Our target is a small phage protein, and our binder is a nanobody of 125 residues.

Here is the target sequence: MKKVIVFFNSESAVVVSVMKSITTIIREYPNGEKAHLQIMSAGFPSLTGDHKIVHVASDRDVTSEEIIAAASKLFK

And here is the starting nanobody: QVQLVESGGGVVQTGDSLMLSCTVSGHTSGIKVMGWFRQTPRKQREFVAAIDTSSGVEIYGNSVKGRFTVSRDNAKNMVYLRMNSLKPEDTAVYFCAVGSRGILLLYREEFYDYWGQGTQVTVSS

Numbering runs sequentially along each chain, with no antibody scheme. The site on the target includes a stretch from M40 to P45, and a loop around D61 that leads into a helix at S64. The nanobody's CDR2 and nearby framework lie along the first stretch and reach the helix, while CDR3 meets the loop.

All the structures and effects here are model predictions, untested by experiment. Each step starts from the best design so far, which we call the current lead.

We begin in CDR3 with G102Y. The glycine hydrogen-bonds through its backbone to target D61. This variant is predicted to lose affinity. The model cannot place it reliably, perhaps because a bulky ring does not fit this bend in the loop. We keep the starting design.

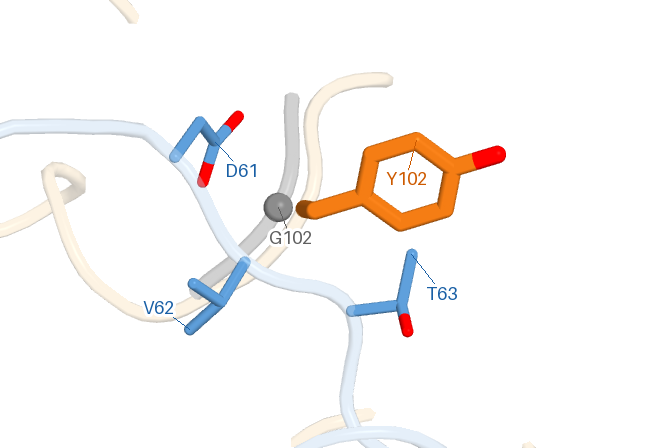
G102Y beside target D61, V62 and T63, with the old side chain gray, the new one orange and target residues blue. Here and below, any dashes link polar atoms that lie close in one sampled model; the discussion ignores those that don't recur across predictions.

The next step combines G56H in CDR2 with L106R and F111Y in CDR3. The glycine grazes target G43 and P45; the other two make no lasting contact. With the current lead as the baseline, the trio raises predicted affinity. H56 now rests on target P45, R106 lies along target residues 58 to 61 and hydrogen-bonds to the D59 backbone, and Y111 hydrogen-bonds to target D61. Polar donors plausibly suit this acidic loop, though this step cannot apportion the credit. All three carry forward.

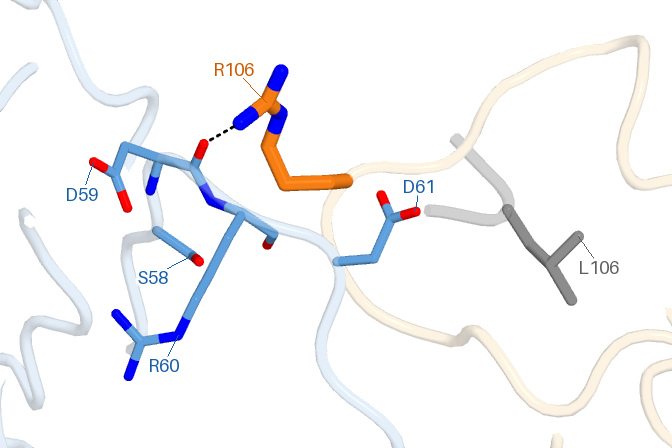
L106R by target S58, D59, R60 and D61, with the old binder overlaid on the new pose.

Now we try G102P, where the glycine by this point only brushes target T63 and S64. With G102P, the binder is expected to grip the target better. Proline adds almost no contact, so its compact ring may instead help by stiffening the loop in a useful shape. This becomes the current lead.

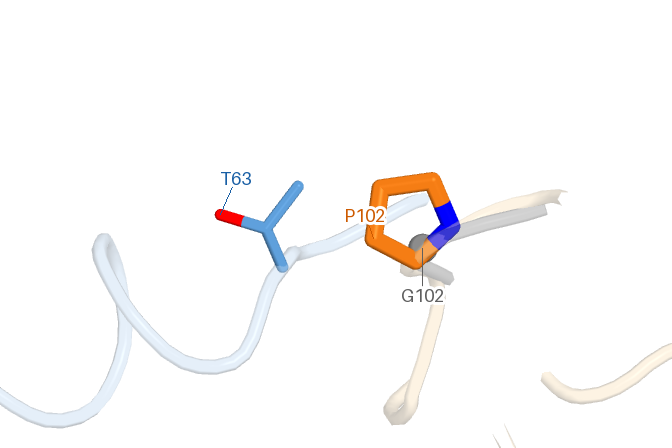
G102P beside target T63.

Two positions along, we make L104W. This leucine now sits against target S64 and forms a backbone hydrogen bond with target V62. The variant is predicted to lose a great deal of affinity. No dependable pose emerges, and tryptophan is probably too large to sit beside the helix. Leucine stays.

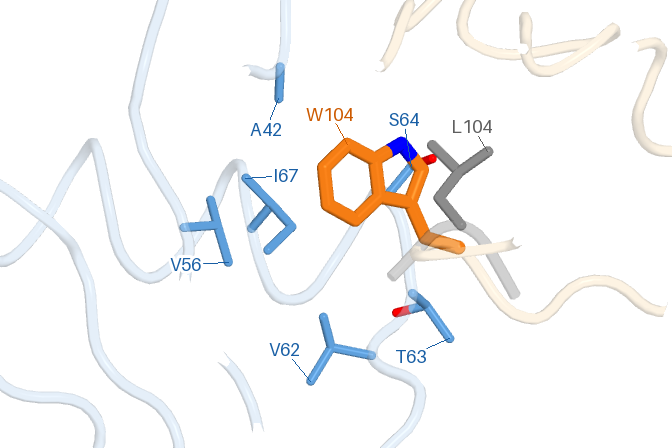
L104W among target A42, V56, V62, T63, S64 and I67.

We then combine L105F, R108I and Y111F. In the current lead, L105 fills a hydrophobic patch of target F7, M40, V56 and V62, while R108 skims target D61 and Y111 hydrogen-bonds to it. Together, these substitutions sharply lower predicted affinity, leaving the pose uncertain. Crowding of the patch and loss of polar partners could both contribute. We keep none.

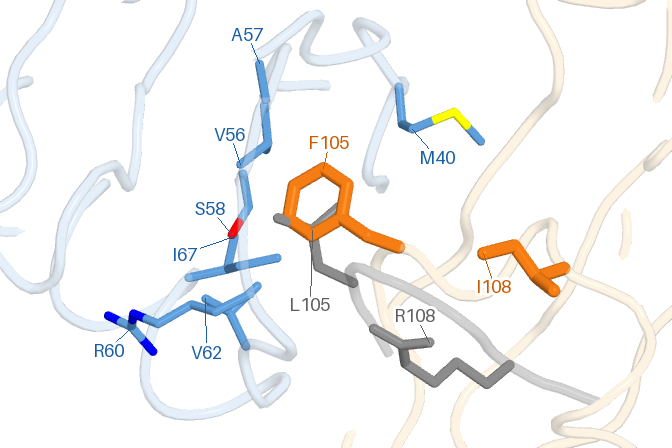
L105F and R108I with target M40, V56, S58, R60, V62 and I67.

Back in CDR2, H56V replaces the histidine resting on target P45. The modelled grip becomes much worse. Valine only brushes target G43, F44 and P45, and binder D52 stops packing on target S64. A flat ring probably covers proline better than a short, branched side chain can. Histidine stays.

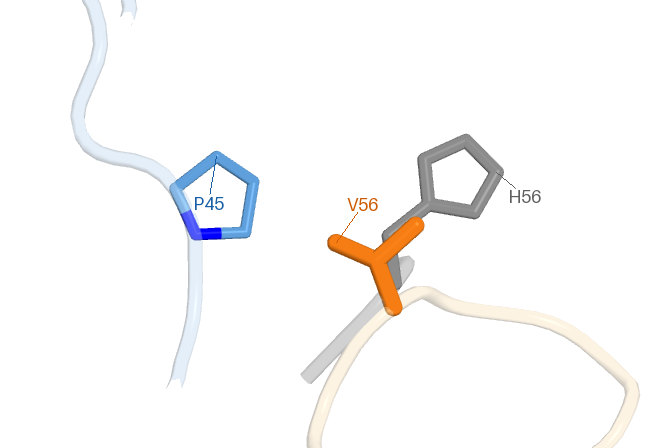
H56V next to target P45.

Next comes E58I. The binder's glutamate packs on target G43 and H51, hydrogen-bonds to H51, and pairs its backbone with G43. This variant is expected to lose affinity. Isoleucine retains only the backbone bond, which suggests that the glutamate side chain matters in its own right. We keep E58.

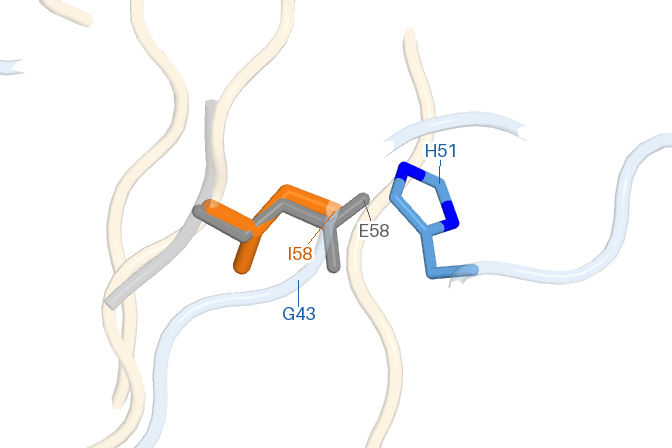
E58I with target G43 and H51.

E58L replaces the same glutamate, the partner of target G43 and H51. Against the current lead, it lowers computed affinity greatly, and the model finds no convincing pose. Leucine cannot hydrogen-bond to histidine either, but the contacts do not explain why it fares worse than isoleucine. We discard it.

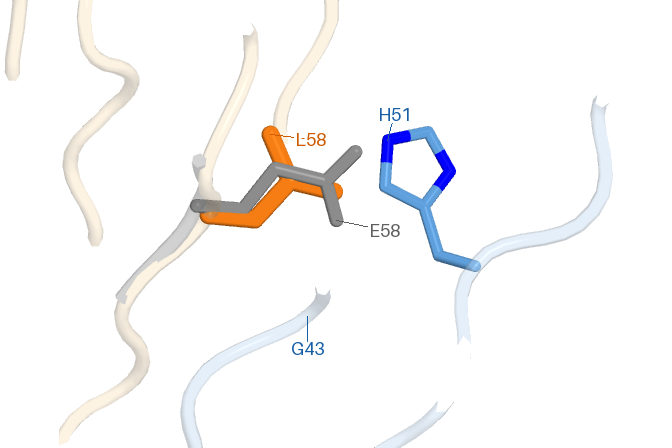
E58L beside target G43 and H51.

Now we take Y111F alone. The tyrosine both packs on target D61 and hydrogen-bonds to it. With this substitution, the binder is predicted to grip worse. Phenylalanine keeps the packing but loses the bond. Since only a hydroxyl has gone, that group likely provides useful recognition of the aspartate. Tyrosine stays.

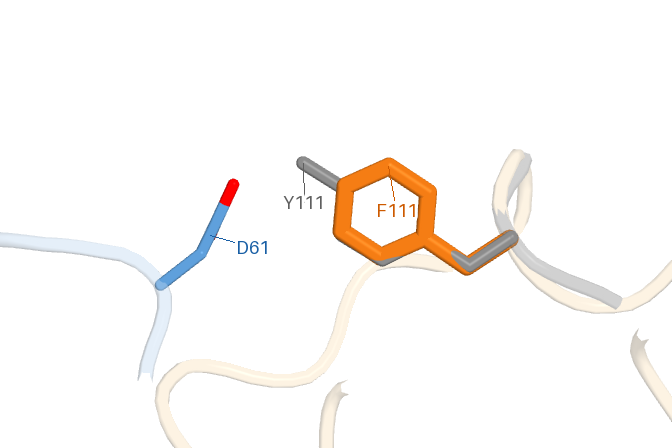
Y111F next to target D61.

Elsewhere in CDR3, Y107K replaces a ring lying against target M40. The variant is predicted to lose affinity. Lysine finds no stable partner, while binder L105 loses target F7 and binder R106 loses target S58. Another positive charge between the binder's R106 and R108 may unsettle the loop. The current lead stands.

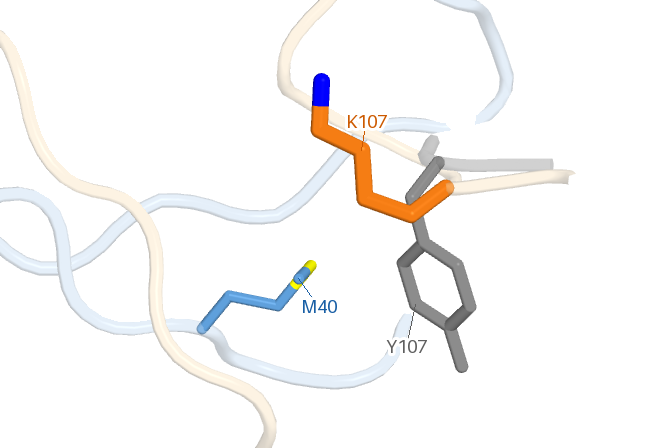
Y107K near target M40.

The following step brings together V57H, E58Y and P102L. Binder V57 nestles against target F44, S64 and I68, E58 holds target G43 and H51, and P102 lightly touches the start of the target helix. Computed affinity falls far below the baseline, with no trustworthy pose. Larger side chains may crowd the interface, but we cannot single one out. All three are dropped.

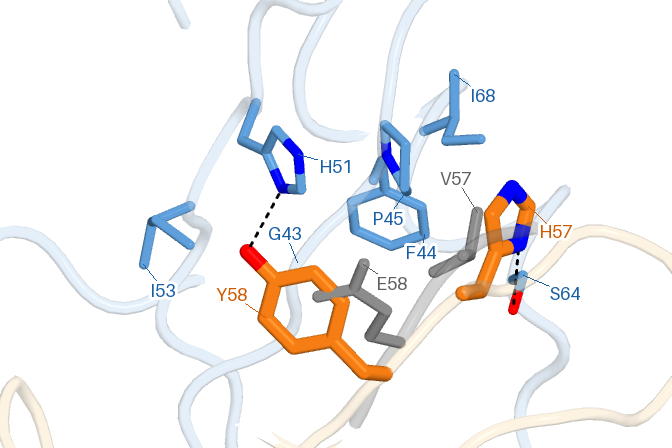
E58Y and V57H among target G43, F44, P45, H51, S64 and I68.

With D52G, we remove a CDR2 side chain that packs on target S64 and hydrogen-bonds to it. The binder is expected to grip far worse, and its placement becomes uncertain. Glycine has no side chain to accept that bond, and it may also loosen CDR2. Aspartate stays.

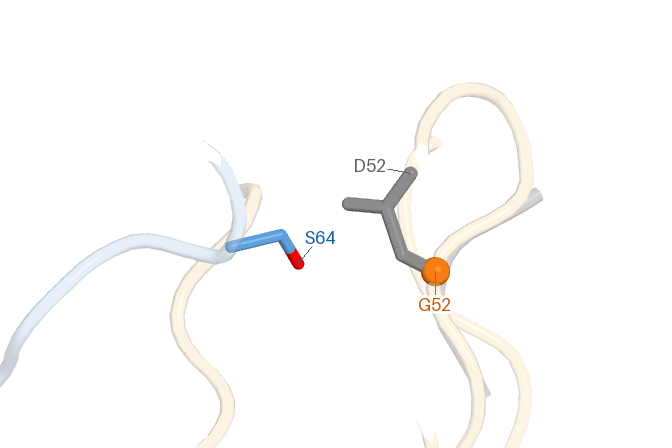
D52G beside target S64.

We return to the tyrosine on target M40 with Y107Q. This variant is predicted to gain affinity. Glutamine hardly reaches M40, but binder L105 adds contact with target I67, and binder R106 forms a salt bridge with target D61. So the ring appears dispensable, and a neutral polar residue, unlike lysine, may let its neighbours settle more favorably. This becomes the current lead.

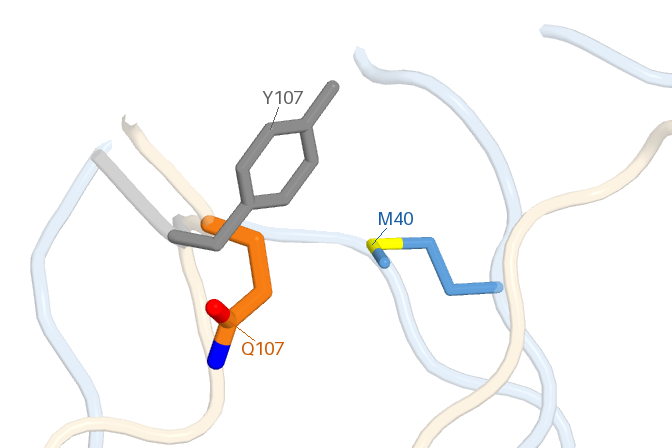
Y107Q near target M40.

From there we try P102S, R106L and Y111F. The proline grazes target V62 to S64, the arginine bonds to target D59 and D61, and the tyrosine also bonds to D61. The combination lowers predicted affinity steeply. None of the replacements holds a contact, binder D52 lets go of target S64, and L104 loses its backbone bond to target V62. Stripping the acidic loop of its partners is a plausible cause, though losing proline could contribute. We keep none.

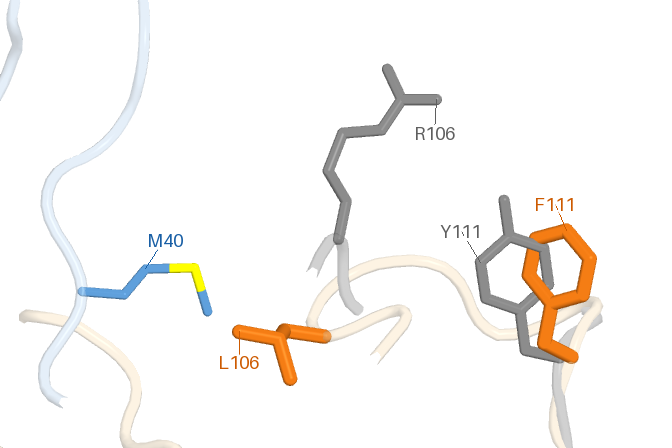
R106L and Y111F with target M40, the old binder overlaid on the new pose.

Next is L104F, where leucine now touches target S64 and I67 and pairs its backbone with target V62. The modelled grip is much worse. Phenylalanine lies on target D61 and T63 instead, without the backbone bond. In CDR2, D52 loses target S64 and V57 loses target F44, suggesting that the ring displaces more than its own loop. Leucine stays.

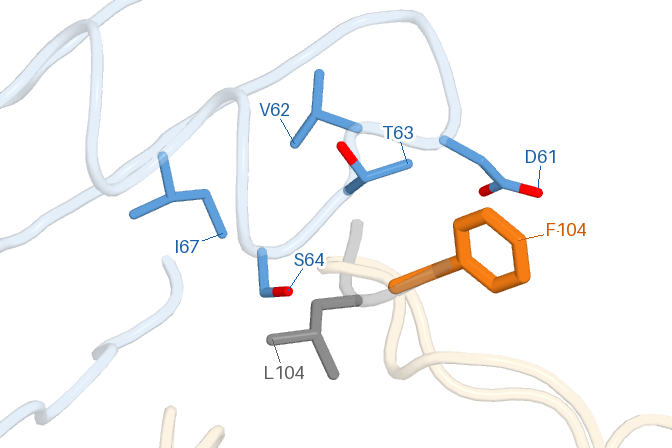
L104F with target D61, V62, T63, S64 and I67.

Next door, L105N changes the leucine that contacts target F7, M40, V56, S58, V62 and I67. This variant is expected to lose much of its affinity, and the model cannot settle on a pose. Asparagine is close to leucine in size, so the likely problem is burying a polar amide in a greasy patch. We retain L105.

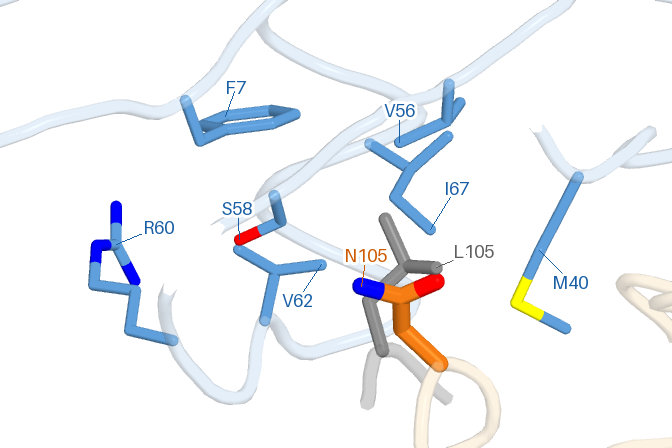
L105N among target F7, M40, V56, S58, V62 and I67.

L104Y again replaces the leucine bonded to target V62 and touching S64 and I67. Relative to the current lead, predicted affinity drops sharply. Tyrosine rests on target T63, binder I103 pairs its backbone with target S64, and binder F47 and I59 both lose target M40. As with the other aromatics here, bulk seems to force a rearrangement. We discard it.

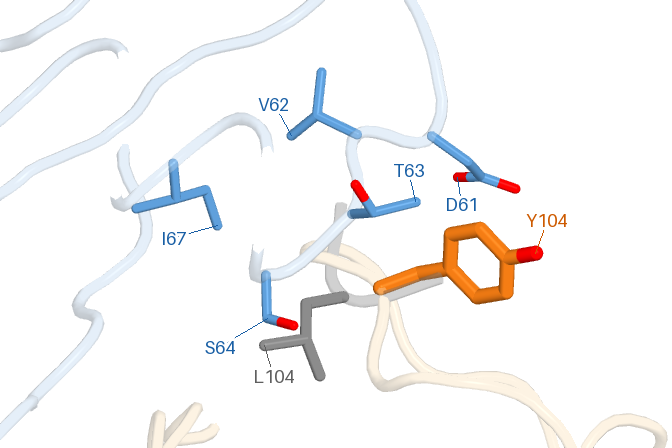
L104Y beside target D61, V62, T63, S64 and I67.

With E58H, we revisit the glutamate bonded to target G43 and H51. The binder is predicted to grip far worse. Histidine keeps the backbone pairing, adds another bond to G43 and packs on H51, but the hydrogen bond to H51 disappears, and binder L105 loses target F7. Every single substitution here lacks that H51 bond, which suggests that touching the histidine is not enough. Glutamate stays.

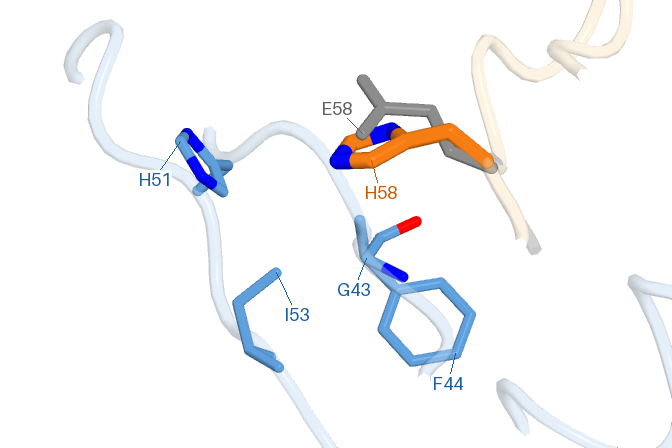
E58H with target G43, F44, H51 and I53.

Then we combine P102S, L104A and L105D. The proline skims the start of the target helix, both leucines make backbone bonds with target V62, and L105 fills the hydrophobic patch. This variant is expected to suffer a large loss of affinity, with no reliable pose. A buried charge would probably be costly, but reduced packing and a looser loop may share the blame. The current lead stands.

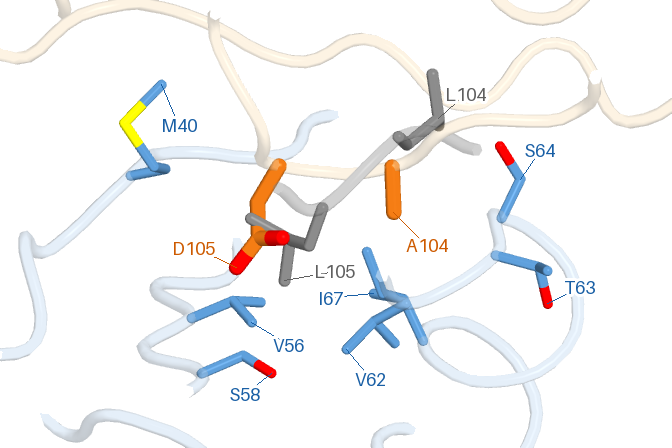
L105D and L104A among target M40, V56, V62, T63, S64 and I67.

The best design overall therefore carries G56H, G102P, L106R, Y107Q and F111Y. It is predicted to bind far better than the starting nanobody, and the model is confident in its interface.

Here is its sequence: QVQLVESGGGVVQTGDSLMLSCTVSGHTSGIKVMGWFRQTPRKQREFVAAIDTSSHVEIYGNSVKGRFTVSRDNAKNMVYLRMNSLKPEDTAVYFCAVGSRPILLRQREEYYDYWGQGTQVTVSS

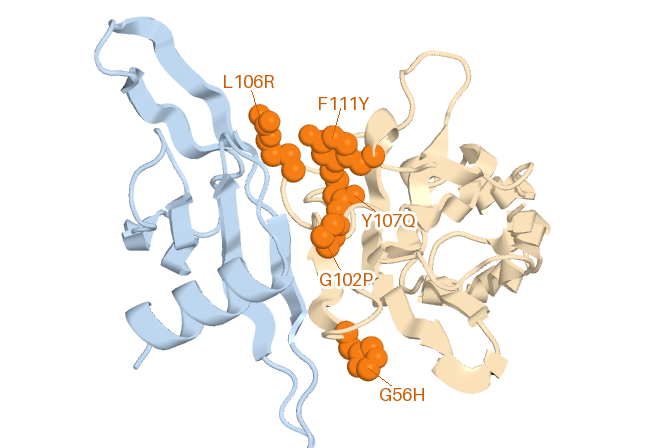
The final complex, with the target pale blue, the binder pale orange and side chains changed from the start as orange spheres.

So what does this target want? The predictions favor leucine at binder position 105, in the hydrophobic patch around target F7, M40, V56, V62 and I67, and another at 104, with both backbones bonded to target V62. For the acidic loop at target D59 and D61, they favor hydrogen-bond donors: tyrosine at 111 and probably arginine at 106, which is never tested alone. Proline at 102 and neutral glutamine at 107 appear to support this arrangement while making little contact themselves.

In CDR2, the predictions favor aspartate at 52 for target S64, histidine at 56 for target P45, and glutamate at 58 for target H51. Around these, binder F47, V57 and I59 supply hydrophobic packing, and the backbones of binder E58 and Y60 pair with target G43 and S41.

They argue against aromatic rings at 104, a polar residue at 105, tyrosine at 102, lysine at 107 and valine at 56, and against giving up the side-chain hydrogen bonds at 52, 58 or 111.